Student: The target is a STAS domain-containing protein from Mycobacteriaceae, possibly just one domain of it. Its site spans several strands, neighbouring loops and a little helix.

Target: MTAVHYADRLRPVRSIETTVVDCAGARVSAHIRGPATVLVVEGDIDICNADRLIAAIRRLNQPGTPFVLDLRAVDFMAVSGFRELLAFADECNQGRVAWHVVAGSALRPLLKVFADHHLPVVGLTGAAAGSG

Starting nanobody: QVQLQESGGGLVQAGGSLRLSCAVSGITSSNYILYWYRQAPGKQRELVAIIASLGYTNYADSAKGRFTISRDNTKNTVYLQMDNLKPEDTAVYYCNALYAVDSYWGQGTQVTVSS

The two are predicted to dock like this:
């Protein structure tokens, strides 16, 4: 079986980076991956910055462009930030946007507590990496 | 290991139909974005169709009305149904998956449409 595989996690591939300065220190950057944009969020998401971060995510998205929201570098997410993310997800899902979310350690506990979420999360578990 | 394998290409007369398949292995979720691309000799590779989560699909103008992308989650396979084929549809067709932040490609399958 000779399918061609590659992973391109290196910056930049025609990327646009935008830093969002907030009271808790988080930023969003955009990385182009073919017809899709990968939006990487770093730092903390809390009540002080959640609306600014969501606004930055909207600004970095091009209309009609598929995107990935990569939250693996988020160190902390308050419940208030999670609720803003859910509202954003509802907006995207109603708008029929092609997207998914890559969960990190800060998001995964919230997903367990709020199991009725409608986030299109890809299942990344380190322990389960061997399943095929 | 994520692997993509295309099949279903071949020679077909104009006006005919083909169904391409992209078998996806190594992914335990349907939350990936899958693209069909094609590349004709001497031309740039072009996007043909997109399928993603929650039933999202989209098509290039050249494919609208003739091609249909669909997914069978029980087989983890994405299809491109191509109807009313034309000689200008002759190309190597590739599937490409964006899973998490990584991009994976199949090897391609040749479609040849004769007059």
């Amino acid at each position: 079986m000779t399918a061609v595989h590659y992973a391109d996690r290196l910056r930049p591939v025609r990327s646009i980076e935008t830093t969002v300065v907030d009271c808790a220190g988080a930023r969003v950057s955009a990385h182009i991956r073919g017809p899709a944009t990968v939006l990487v969020v770093e730092g903390d998401i809390d009540i002080c910055n959640a609306d600014r971060l969501i606004a930055a995510i909207r600004r970095l998205n091009q209309p009609g462009t598929p995107f990935v929201l990569d939250l693996r570098a988020v160190d902390f997410m308050a419940v208030s930030g999670f609720r803003e993310l859910l509202a954003f997800a509802d907006e995207c899902n109603q708008g029929r946007v092609a997207w998914h979310v890559v969960a990190g350690s800060a998001l995964r506990p919230l997903l367990k507590v709020f199991a009725d979420h409608h986030l299109p999360v890809v299942g990344l578990t380190g322990a389960a990496a061997g399943s095929g | 290991q994520v692997q993509l394998q295309e099949s279903g290409g071949g020679l077909v007369q104009a006006g005919g139909s083909l169904r391409l398949s992209c078998a996806v292995s190594g992914i335990t979720s349907s939350n990936y974005i899958l693209y069909w691309y094609r590349q004709a000799p001497g031309k740039q590779r072009e996007l043909v169709a997109i399928i993603a989560s929650l039933g999202y699909t989209n098509y290039a103008d050249s494919a609208k009305g003739r091609f249909t992308i669909s997914r069978d989650n029980t087989k983890n396979t994405v299809y491109l149904q191509m109807d009313n084929l034309k000689p200008e549809d002759t190309a190597v067709y590739y599937c490409n998956a964006l899973y998490a932040v990584d991009s994976y490609w199949g090897q391609g399958t040749q479609v040849t449409v004769s007059s």

Tutor: The structures and binding effects we discuss are all computed, not measured. Numbering runs sequentially along each chain, without an antibody scheme.

Student: What does D102L in the binder's CDR3 do?

Tutor: The modelled interface deteriorates, so the starting design remains the incumbent, our best so far. Aspartate has no stable contact, and leucine only grazes target A7. The binder shifts, and its S53 loses a hydrogen bond to the backbone of target W99.

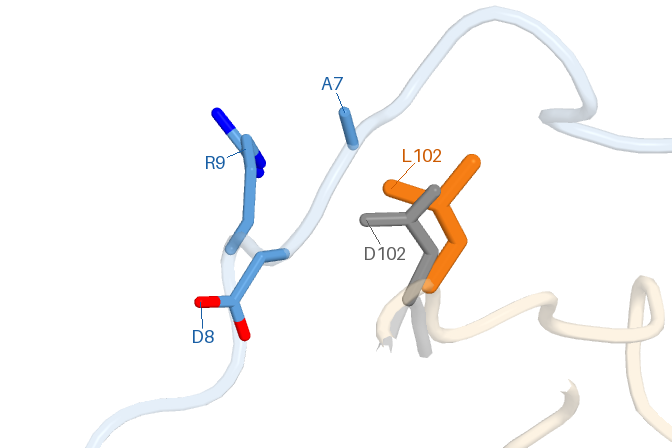
D102L is shown near target A7, D8 and R9, with the old side chain gray, the new orange and target residues blue. In every panel, a dashed line is a polar contact in that particular model; the description keeps to bonds found in a majority of the models.

Student: And A100G, in the same loop?

Tutor: The modelled interface is essentially unchanged, and the incumbent stays. Glycine keeps alanine's backbone hydrogen bond to target H100, which needs no side chain. Binder S53 loses its bond here too, so that loss alone seems tolerable.

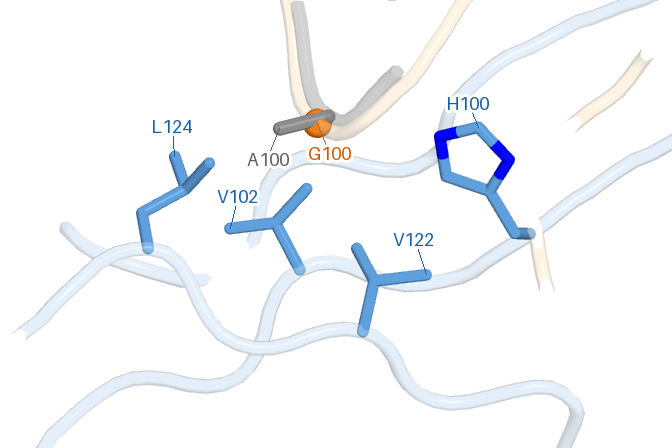
A100G is shown with target H100, V102 and V122.

Student: What about V101W/S103W?

Tutor: The modelled interface deteriorates sharply. In the incumbent, V101 rests against target D70 and S103 has no steady partner; the mutant cannot be placed reliably. Two bulky rings may crowd CDR3, but neither can be blamed alone.

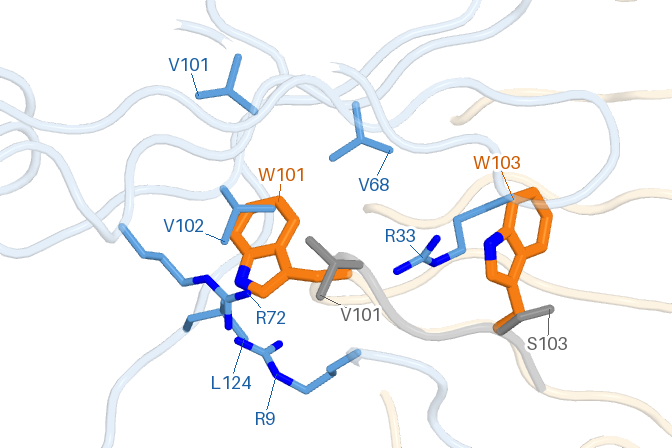
V101W/S103W is laid onto the earlier design's pose, near target R33, V68 and R72.

Student: And S103H alone?

Tutor: The modelled interface improves, making this mutant the incumbent. Unlike serine, histidine hydrogen-bonds to the backbone of target R33 and lies against target P35. As the binder shifts, its V101 backbone also bonds to that arginine. A compact polar ring seems suited to both bonding and packing here.

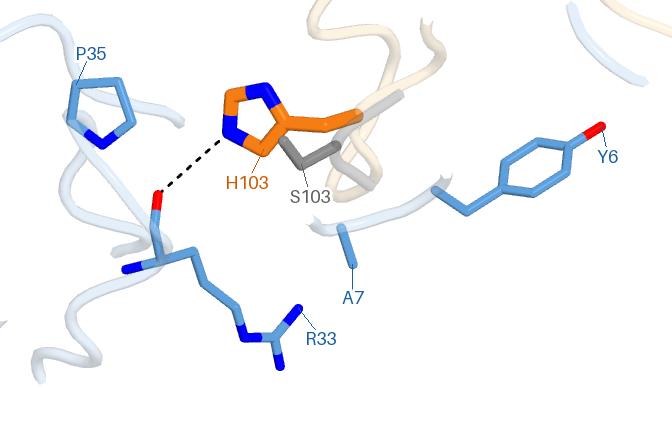
S103H is shown with target R33 and P35.

Student: How does V101T/H103D fare from there?

Tutor: The modelled interface deteriorates greatly. Threonine keeps the backbone bond to target R33 and adds a hydrogen bond to target R72. Aspartate trades histidine's contacts for a salt bridge with target R33. The new polar pairs may not repay the cost of shedding water and losing the ring, though the edits aren't separated.

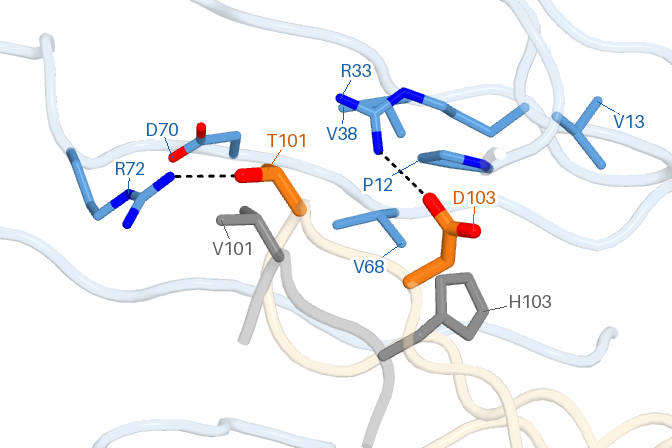
V101T/H103D is shown with target R33, D70 and R72.

Student: What happens with I50T in CDR2?

Tutor: It makes the modelled interface deteriorate. Isoleucine brushes target P66, whereas threonine finds no lasting contact. Binder Y56 also slips off target V97 and A98, suggesting that isoleucine helps position the loop.

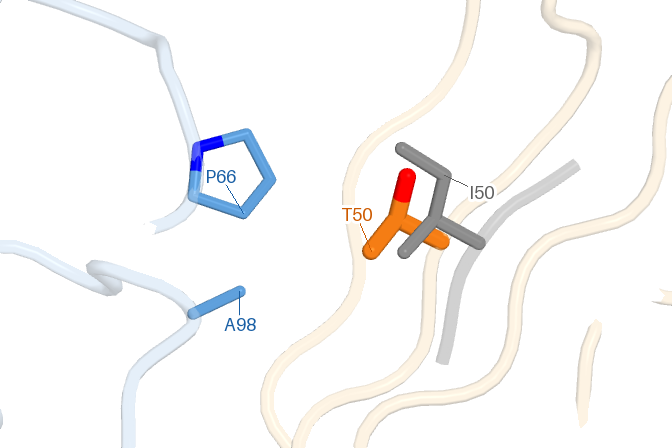
I50T is shown with target P66 and A98.

Student: And Y35L in CDR1?

Tutor: The modelled interface holds about level, and the edit isn't kept. Tyrosine sits against target P35, while leucine only skims target P35 and P66 in a shifted pose. A smaller hydrophobic group apparently suffices beside these prolines.

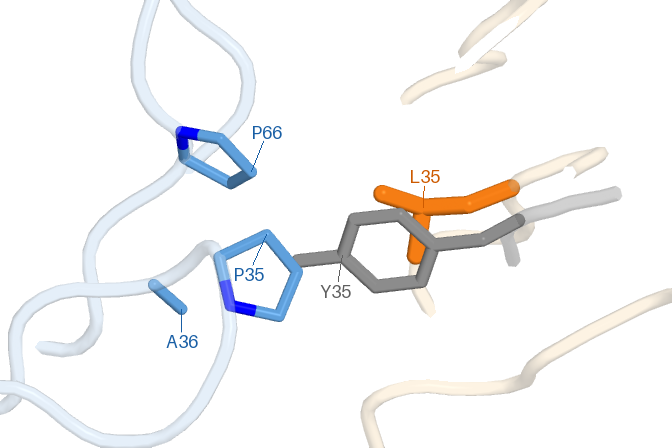
Y35L is shown with target P35, A36 and P66.

Student: What about S29D/T57V, spanning CDR1 and CDR2?

Tutor: With this pair the modelled interface improves, and both join S103H in the incumbent. Serine only grazes target V121 and V122, whereas aspartate hydrogen-bonds to the backbone of target G123. Binder position 57, previously unengaged, bonds through its backbone to target R96. The binder resettles, regaining the S53 bond and V101's contact with target D70. Either edit, or both, could be responsible.

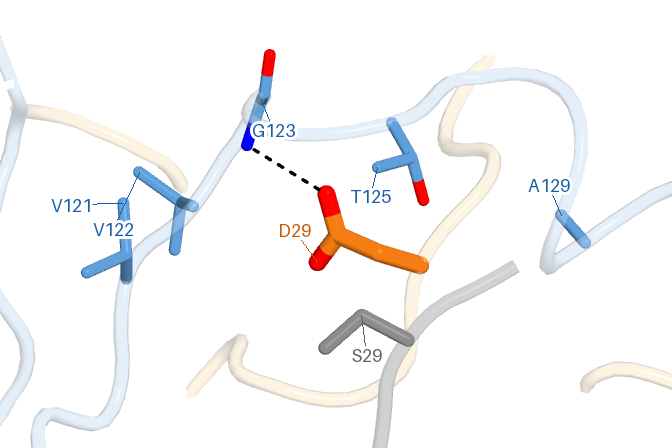
S29D is shown with target V121, V122 and G123.

Student: What does L98A do in CDR3?

Tutor: The modelled interface deteriorates severely. Leucine nestles against target V68, and with alanine no dependable pose emerges. A methyl group is probably too short to maintain that hydrophobic contact.

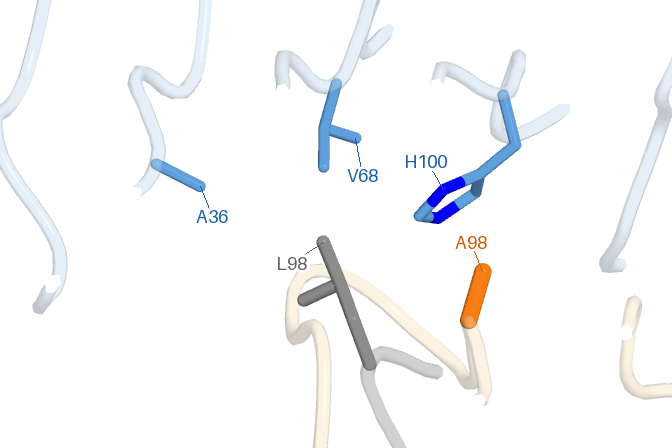
L98A is shown with target A36, V68 and H100.

Student: And I33Q in CDR1?

Tutor: Here the modelled interface deteriorates. Glutamine retains isoleucine's contacts with target A98 and W99, adding hydrogen bonds to target H100 and the target's F67 backbone. However, binder N31 loses its backbone bond to target H100, and binder S53 loses its bond too. A polar group here may disturb its neighbours.

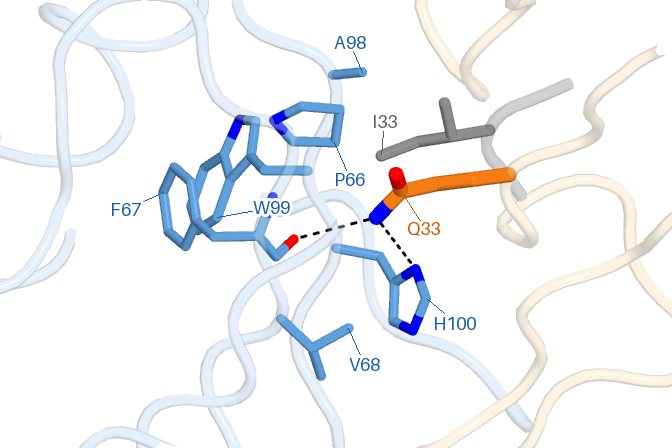
I33Q is shown with target F67, A98, W99 and H100.

Student: How about Y56A in CDR2?

Tutor: The modelled interface deteriorates. Tyrosine spreads across target R96, V97 and A98, while alanine reaches only the arginine. The broad ring seems useful for covering this loop.

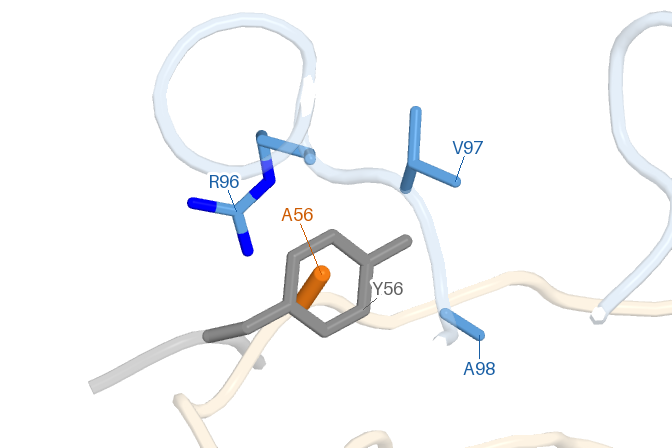
Y56A is shown with target R96, V97 and A98.

Student: And Y56R?

Tutor: That makes the modelled interface deteriorate sharply. With tyrosine's packing removed, the binder's placement becomes uncertain. Arginine is large but flexible, and its positive charge may repel target R96.

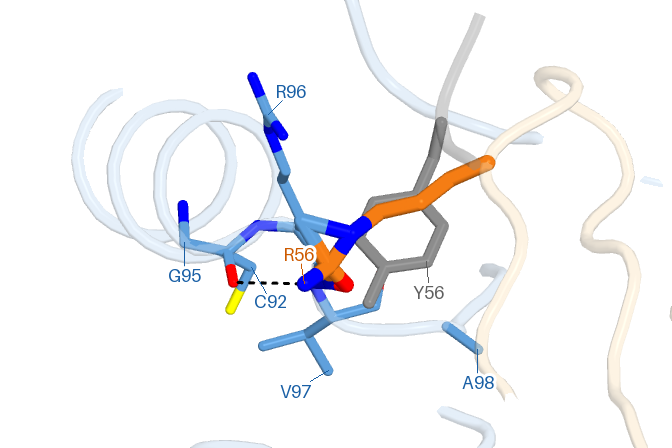
Y56R is shown with target G95, R96, V97 and A98.

Student: What comes of L98V?

Tutor: A large deterioration in the modelled interface. Leucine's packing against target V68 gives way to glancing contacts with target A36, V68 and H100, and the binder shifts. Together with the alanine mutant, this suggests that hydrophobicity needs sufficient reach here.

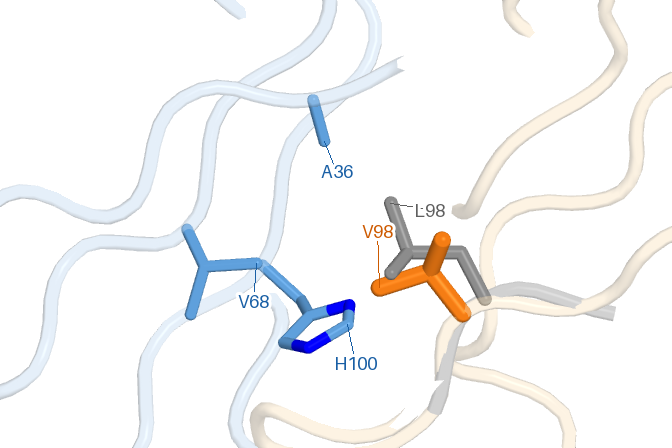
L98V is shown with target A36, V68 and H100.

Student: And Y35F/Y56D?

Tutor: The modelled interface deteriorates greatly. Phenylalanine preserves the contacts with target P35 and P66. Aspartate forms a salt bridge with target R96 but leaves target V97 and A98. Losing the ring at binder position 56 is the likelier cause, given the other edits there, though this pair doesn't isolate it.

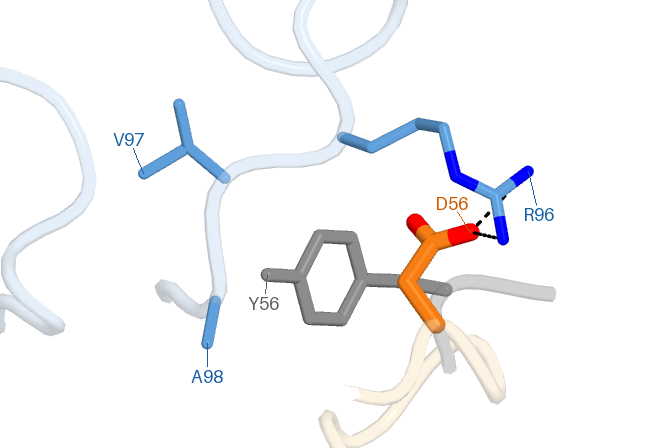
Y56D is shown with target R96, V97 and A98.

Student: What about L54I in CDR2?

Tutor: The modelled interface deteriorates. Leucine leans on N93 in a target helix, whereas isoleucine has no steady contact in the shifted pose. They are the same size, so where the side chain branches probably matters.

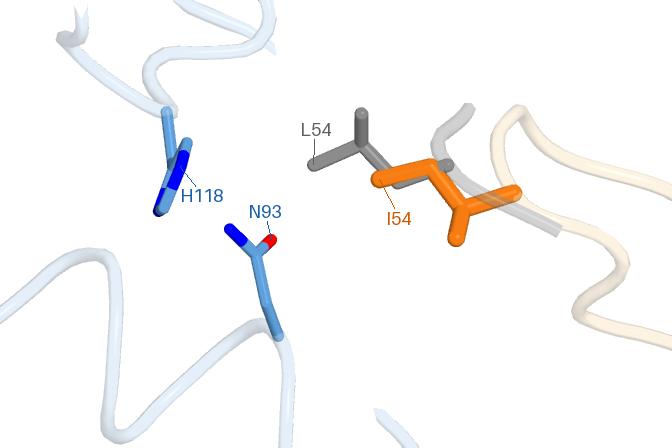
L54I is shown with target N93 and H118.

Student: And A100F in CDR3?

Tutor: The modelled interface improves, and this mutant becomes the incumbent. Phenylalanine keeps the backbone bond to target H100 and adds packing against target V102, V122 and G123. Covering this largely nonpolar patch, beyond the reach of alanine or glycine, apparently outweighs the hydrogen bonds lost from binder N31 to target H100 and from binder Y99 to target G123.

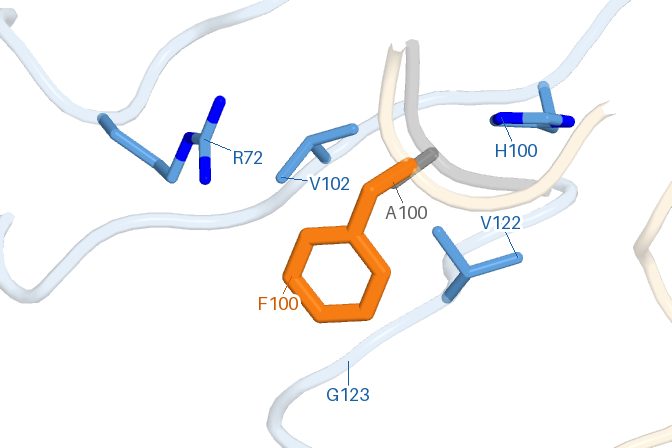
A100F is shown with target H100, V102, V122 and G123.

Student: Which design is best overall?

Tutor: S29D/T57V/A100F/S103H, whose interface is confidently modelled and greatly improved over the start.

Its sequence: QVQLQESGGGLVQAGGSLRLSCAVSGITDSNYILYWYRQAPGKQRELVAIIASLGYVNYADSAKGRFTISRDNTKNTVYLQMDNLKPEDTAVYYCNALYFVDHYWGQGTQVTVSS

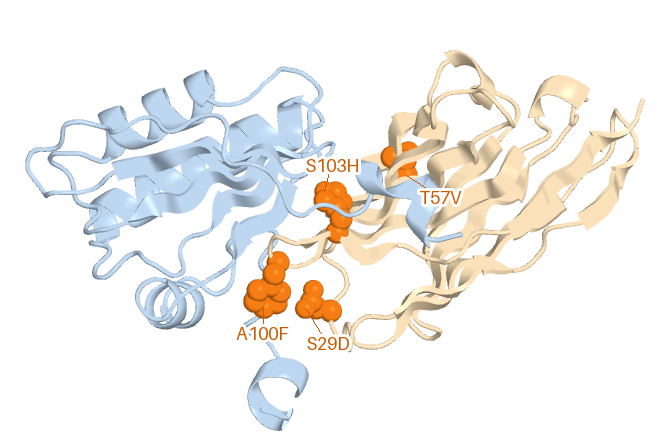
The final complex shows the target in pale blue, the binder in pale orange and side chains differing from the start as orange spheres.

Student: So what does this target want from a binder?

Tutor: The predictions favor well-fitted packing supported by hydrogen bonds to the target's backbone. In CDR3, that means leucine's reach at 98 for target V68, phenylalanine at 100 over target V102 and V122, and histidine at 103 beside target R33 and P35. In CDR2, they favor isoleucine at 50, leucine at 54 and tyrosine's broad ring at 56. Binder position 33 prefers isoleucine to glutamine, while 35 tolerates leucine. S29D/T57V is supported only as a pair.

They disfavor shortening binder L98, making Y56 small or charged, and placing tryptophans at both 101 and 103. Be wary, too, of trading ring packing for a salt bridge: predicted binding is far poorer in both mutants that do so.